The target was a bacterial cytoplasmic protein: MPTQPLDPLTAREHTSRHRDALEASALCGCFYCLTTFPPTEIQEWWDDETTAVCPHCGVDAIIGDSVVALTPEFLKAMQAYWFQD

The starting nanobody, numbered sequentially along its chain, was: QVQLVESGGGLVQPGRSLRLSCAASGYSISHRPVAWYRQAPGKQRELVASIGFGDGTRYADSVKGRFTISRDNGKNTVYLQMNSLKPEDTAVYYCNVYYKNYWGQGTQVTVSS

Predicted starting complex, target first:
């Protein structure tokens, strides 16, 4: 299991067309709204059923713990990098 | 200050096409969710199309196959290509860079003989 944080650009590679990685995860996180949830809560998929949509805020900003150490600090760093005004 | 300016609306005959633009300033639209909504007189505002963080797209059933959302990060602009227009598409079209927080002024699309 990954224990090191990824930088936001590298981590972006894992935020679309990522169904296999999400289904291999115990926990997923949304870096738009900062919620975490198991992959079984995901109800909507884009890109031919391969890209997850956050069940809480509706943004396709999800990453799974199969590819990153999913900490609150990581999610906040991703949020700041991609979505900070 | 965030500003969104919609343009490209007009009066067109059924079956024709229009391309709407939403130019953003004071805010980068790159990798951020952007949506087009429309509102006809006496009706609630409805989602038309959206483009997500990863450029995935979503469309209302009534426009699927006829409308295409896209963006140009270099111009900080989101587009709505509207083909095969119908009178039912008549509305003011708005872009939104947060689902509820920032809205443009709108651009009128009228589809009529």
């Amino acid at each position: 299991m990954p224990t090191q944080p990824l930088d936001p650009l590298t981590a972006r590679e894992h935020t679309s067309r990522h169904r296999d990685a999400l289904e291999a995860s115990a926990l997923c996180g949304c870096f738009y709204c900062l919620t975490t949830f198991p992959p079984t809560e995901i109800q909507e998929w884009w890109d031919d059923e391969t890209t997850a949509v956050c069940p809480h805020c509706g943004v396709d900003a999800i990453i799974g713990d199969s590819v990153v150490a999913l900490t609150p600090e990581f999610l906040k760093a991703m949020q700041a990098y991609w979505f900070q005004d | 200050q965030v500003q969104l300016v919609e343009s490209g609306g007009g009066l067109v005959q059924p079956g024709r096409s229009l391309r709407l633009s939403c130019a953003a300033s004071g805010y980068s639209i790159s990798h951020r969710p952007v949506a087009w909504y429309r509102q006809a007189p006496g009706k609630q505002r409805e989602l038309v199309a959206s483009i997500g963080f990863g450029d995935g797209t979503r469309y209302a059933d009534s426009v699927k196959g006829r409308f295409t959302i896209s963006r140009d990060n270099g111009k900080n602009t989101v587009y709505l290509q509207m083909n095969s227009l119908k009178p039912e598409d008549t509305a003011v079209y708005y872009c939104n860079v947060y689902y509820k927080n920032y809205w443009g002024q709108g651009t009128q699309v009228t589809v009529s003989s």

All structures and effects described here were predicted by a model rather than measured, and real binding may differ.

The mutation F53E replaced a CDR2 phenylalanine that lay against target R12, F31, D60, W82 and F83. In the prediction, it appeared highly detrimental to binding. The model could not place the variant with confidence, probably because a charged carboxylate was a poor substitute for a ring in this largely aromatic pocket.

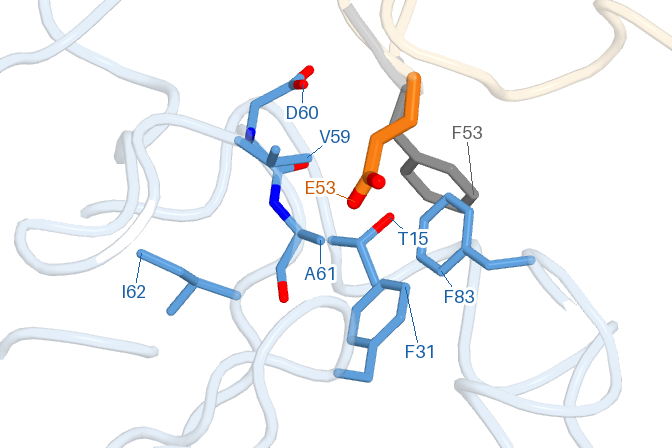
F53E is laid onto the parent's pose near target F31, D60 and F83, with the old side chain gray, the new one orange and target residues blue. Only one of the repeated predictions is pictured each time, with dashes for its possible hydrogen bonds; the text goes by what most predictions agree on, which may be fewer bonds.

G54R/Y98W changed a CDR2 glycine whose backbone hydrogen-bonded to target D60 and a CDR3 tyrosine that grazed target Y32. Predicted binding stayed about level, and neither mutation was kept. Binder R54 hydrogen-bonded to target T15, S16 and the R12 backbone, while binder W98 rested on target V59. These gains may have been offset by repulsion from target R12, which also lost its hydrogen bond to binder H31.

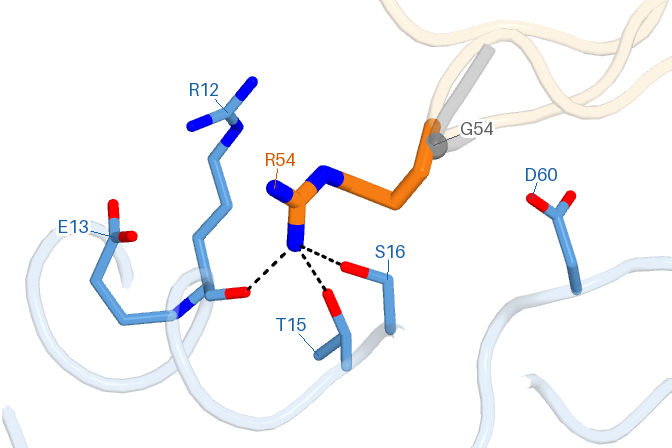
G54R is shown with target R12, T15, S16 and D60.

R32I altered a CDR1 arginine that leaned on target F83 and hydrogen-bonded to the backbone of target W82 and Q84. The model left the interface about as strong as before, and the parent sequence stayed. Isoleucine still touched target F83, and new hydrogen bonds elsewhere, from binder F53 to target R12 and binder Y99 to target F83, perhaps made up for those lost.

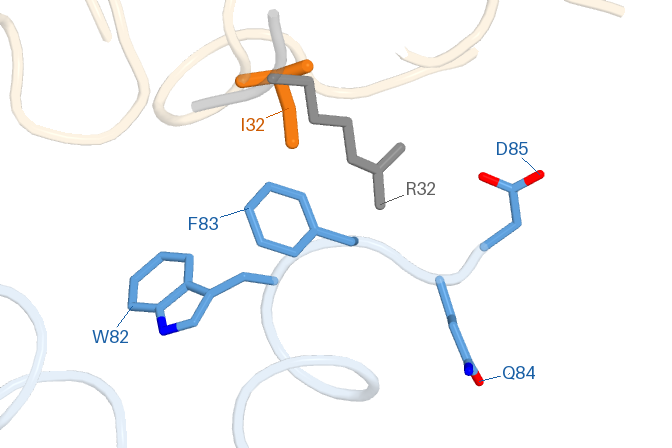
R32I is shown with target W82, F83, Q84 and D85.

G54S/G56S replaced two CDR2 glycines, the first bonded through its backbone to target D60 and the second just reaching target W46, D47 and D60. The binder's predicted hold on the target was stronger, and this variant became the parent sequence. Both serines hydrogen-bonded to target D60, and binder S56 settled against target W46 and T51. Binder S50 and T57 gained contacts, although H31 and R32 lost hydrogen bonds. Small hydroxyl groups plausibly suited the aspartate, but neither mutation could be credited alone.

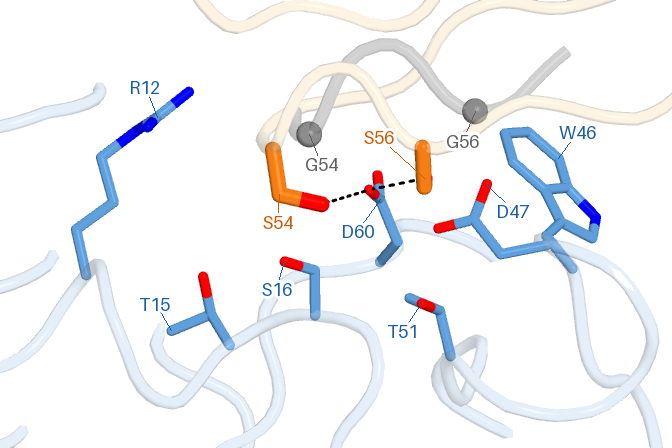
G54S/G56S is shown with target T15, W46, T51 and D60.

G52R/T57K changed a CDR2 glycine lying at the edge of target W46 and D60, and a threonine whose backbone paired with target D47. The variant was predicted to bind less avidly than the parent sequence and was dropped. No reliable pose emerged. Arginine may have been too large for the glycine's place, though the lysine could also have contributed.

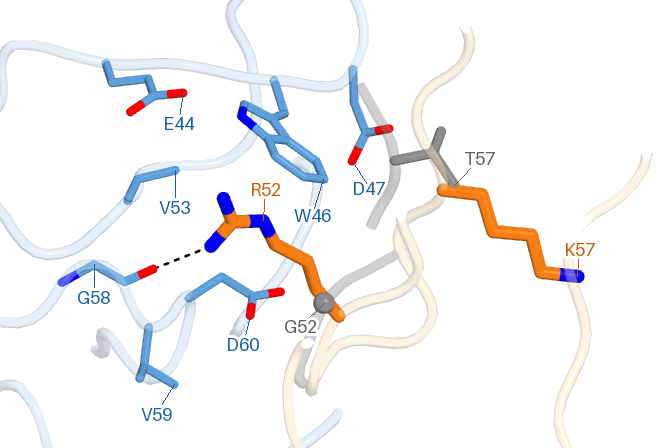
G52R/T57K is shown with target E44, W46, D47 and D60.

F53K substituted lysine for the binder ring seated among target R12, T15, F31, D60, W82 and F83. It appeared detrimental to modelled binding, and the binder's placement became uncertain. Since both charges had fared badly here, the pocket probably preferred a large nonpolar side chain.

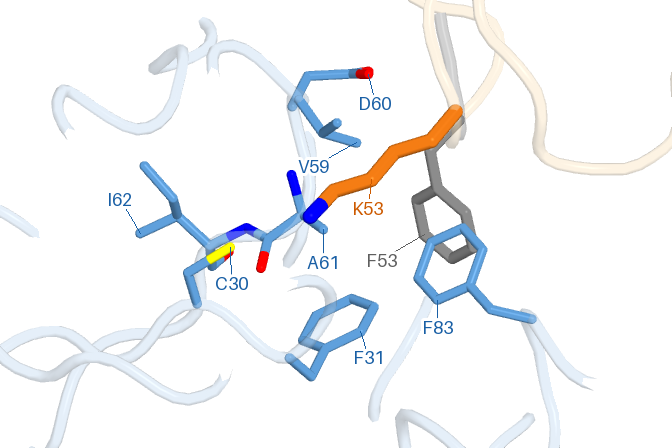
F53K is laid onto the parent's pose near target F31, V59, D60 and F83.

S56R replaced the binder serine that touched target W46 and T51 and hydrogen-bonded to target D60. Predicted binding went down, and the model found no convincing arrangement of the complex. Arginine can pair with aspartate, but its bulk may have ruled that out here.

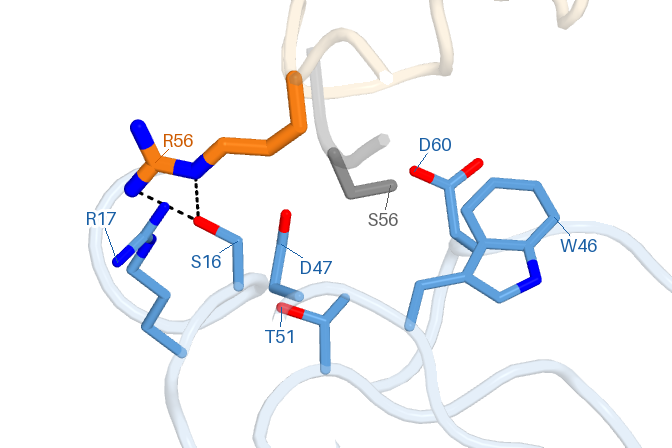
S56R is shown with target R17, W46, T51 and D60.

S56K put lysine in place of the same serine, beside target W46, T51 and D60. According to the model, it greatly weakened the interface. Again there was no dependable pose, suggesting that a long cation could not stand in for a short hydroxyl side chain.

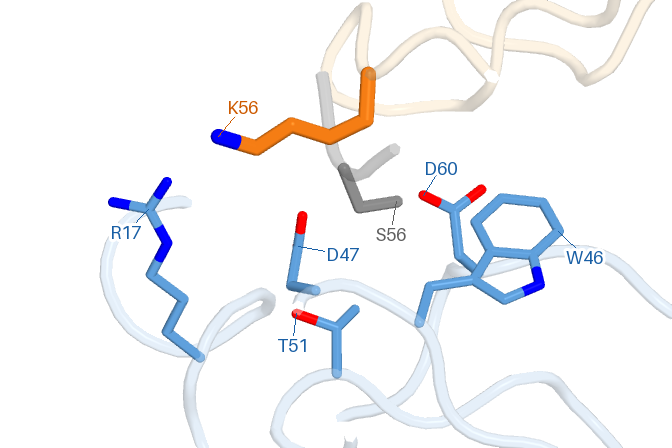
S56K is shown with target W46, D47, T51 and D60.

Y98R changed a CDR3 tyrosine that now lay on target G58 and V59 and hydrogen-bonded to the target C57 backbone. The binder's computed hold was essentially unchanged, and tyrosine was retained. Arginine made no lasting contact with the target, so the tyrosine's contacts probably contributed little.

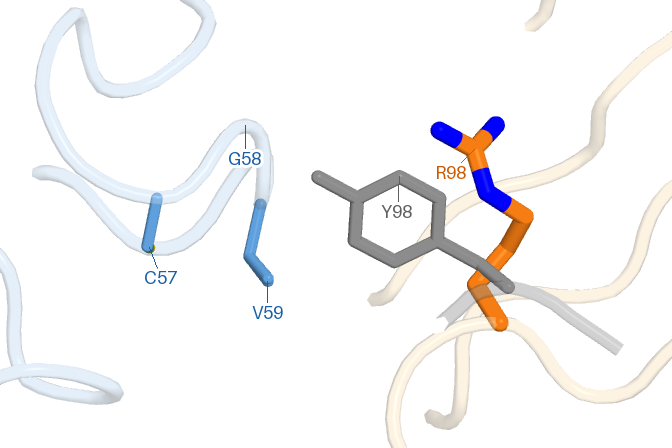
Y98R is shown with target C57, G58 and V59.

T57V exchanged the hydroxyl for a methyl group in the CDR2 threonine whose backbone bonded to target D47. The variant was expected to bind about as well as the parent sequence and was not adopted. Valine preserved those bonds, consistent with a position that worked through its main chain.

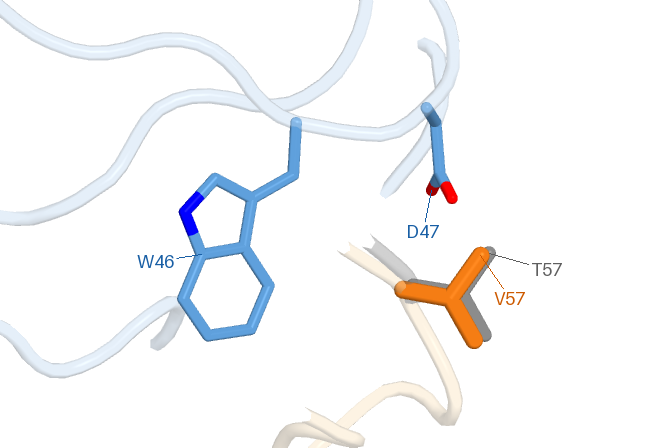
T57V is shown with target W46 and D47.

Y99N shortened a CDR3 residue that only brushed target Y32. It appeared beneficial to predicted binding and joined the parent sequence. The asparagine hydrogen-bonded to target Y32, perhaps because a compact amide could approach more easily than a ring. CDR2 also gained contacts: binder D55 formed a salt bridge with target R12, the binder F53 backbone bonded to that arginine, and binder S54 met target T15.

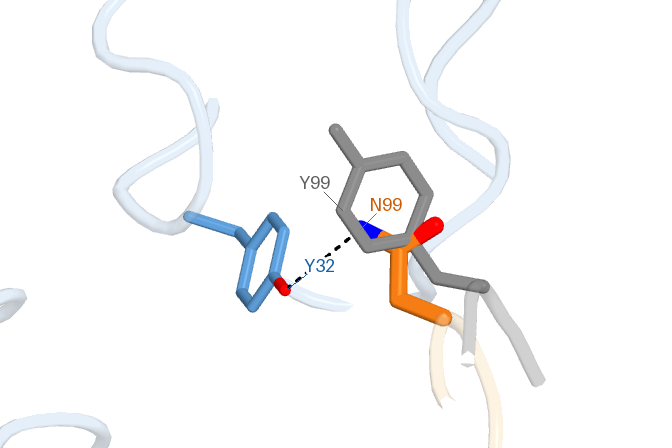
Y99N is shown with target Y32.

S56E introduced an acid where the binder serine contacted target W46, T51 and D60. Computed binding fell, so serine stayed. Glutamate sat near the like charge of target D60, and the pose shifted. Binder R58 gained a salt bridge to target D47, but binder F53 and S54 lost backbone hydrogen bonds. Repulsion likely added to a size problem shared with arginine and lysine.

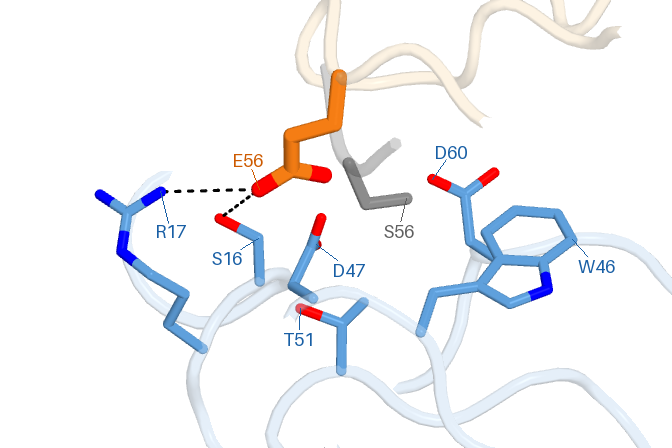
S56E is shown with target W46, D47, T51 and D60.

R32A trimmed the CDR1 arginine, which at this stage touched target F83, bonded to its backbone and formed a salt bridge with target D85. The model indicated a stronger interface, and the mutation was carried forward. Alanine had no persistent target contact. Binder N99 engaged target Y32 more closely, while binder P33 and Y98 lost contacts. The contacts did not clearly explain the gain, though alanine may have allowed a settling that the bulkier arginine and isoleucine did not.

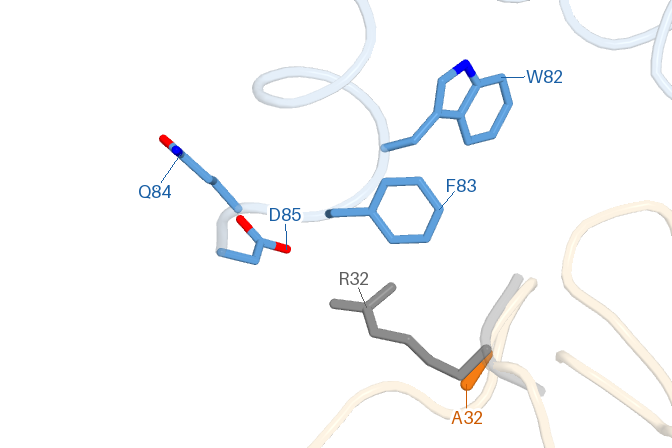
R32A is shown with target W82, F83, Q84 and D85.

S56G/N99F removed the binder serine adjoining target W46, T51 and D60, together with the asparagine engaging target Y32. The predicted hold was far weaker, and the parent sequence stood. Glycine scarcely reached the target, while phenylalanine touched target Y32 and V59 without a hydrogen bond. Losing polar contacts at both sites was a plausible cause, but their shares could not be separated.

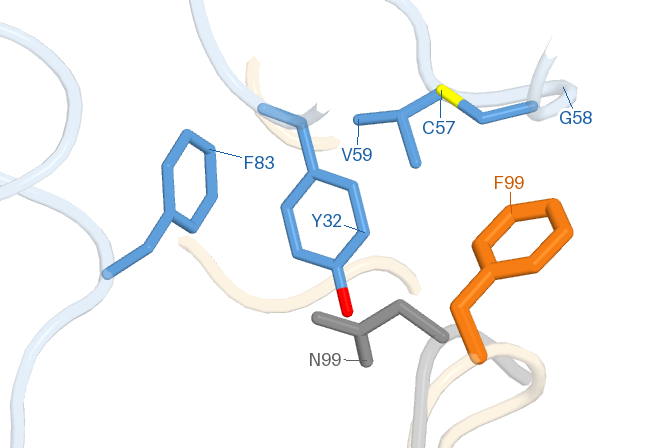
N99F is shown with target Y32, V59 and F83.

H31R replaced a CDR1 histidine that hydrogen-bonded to target R12 and rested against it and target W82. By prediction, the variant was likely to bind less avidly than the parent sequence, so histidine remained. Arginine kept the packing but lacked the hydrogen bond, and its charge probably repelled target R12.

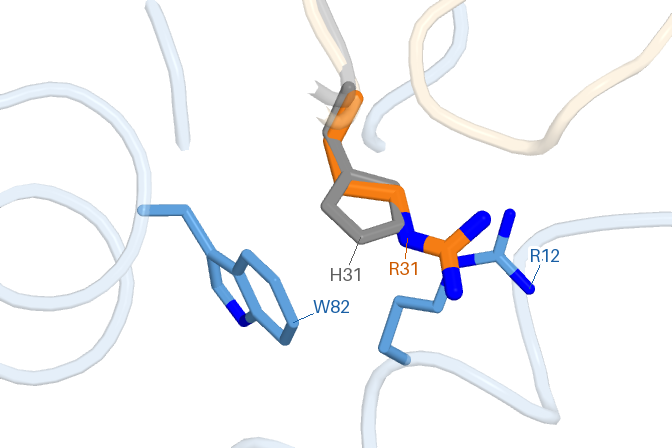
H31R is shown with target R12 and W82.

G52V/D55Q altered the CDR2 glycine bordering target W46 and D60, and the aspartate paired with target R12. The pair appeared severely detrimental to modelled binding and was not kept. Valine pressed against target W46 and D60, glutamine made no stable contact, and binder H31, S50 and F53 lost some packing, although Y27 and P33 gained contacts. Crowding at position 52, loss of the salt bridge, or both could have been responsible.

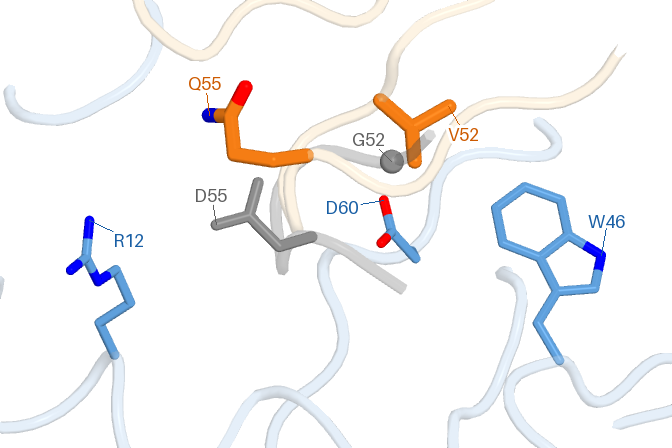
G52V/D55Q is shown with target R12, W46 and D60.

The best design overall carried R32A/G54S/G56S/Y99N and was predicted to bind far better than the start: QVQLVESGGGLVQPGRSLRLSCAASGYSISHAPVAWYRQAPGKQRELVASIGFSDSTRYADSVKGRFTISRDNGKNTVYLQMNSLKPEDTAVYYCNVYNKNYWGQGTQVTVSS

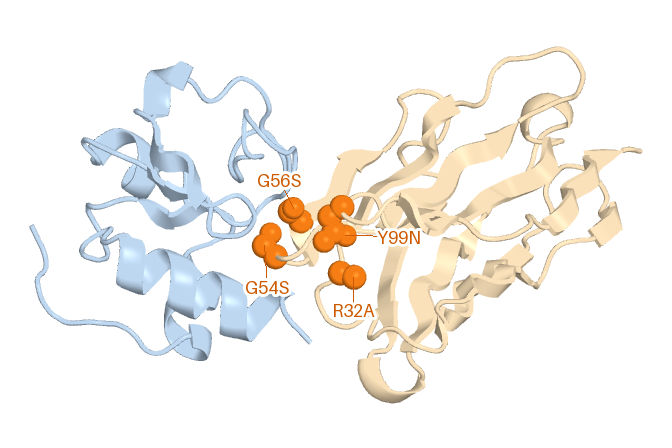
The final complex is shown with the target pale blue, the binder pale orange and the side chains of R32A/G54S/G56S/Y99N as orange spheres.

The predictions favored an interface carried mainly by CDR2, with an aromatic ring at binder position 53 against target F31, W82 and F83, and small hydroxyl side chains at 54 and 56 bonding to target D60. Around this core, binder D55 and R58 paired with target R12 and E44 respectively, and the backbone at binder position 57 held target D47 with either threonine or valine. In the binder's other loops, the model preferred histidine at 31, alanine at 32 and asparagine at 99, while position 98 tolerated change. It disfavored either charge at 53, long charged side chains at 56 and arginine at 31. Glycine also looked safest at 52, although larger residues were tested there only alongside a second mutation.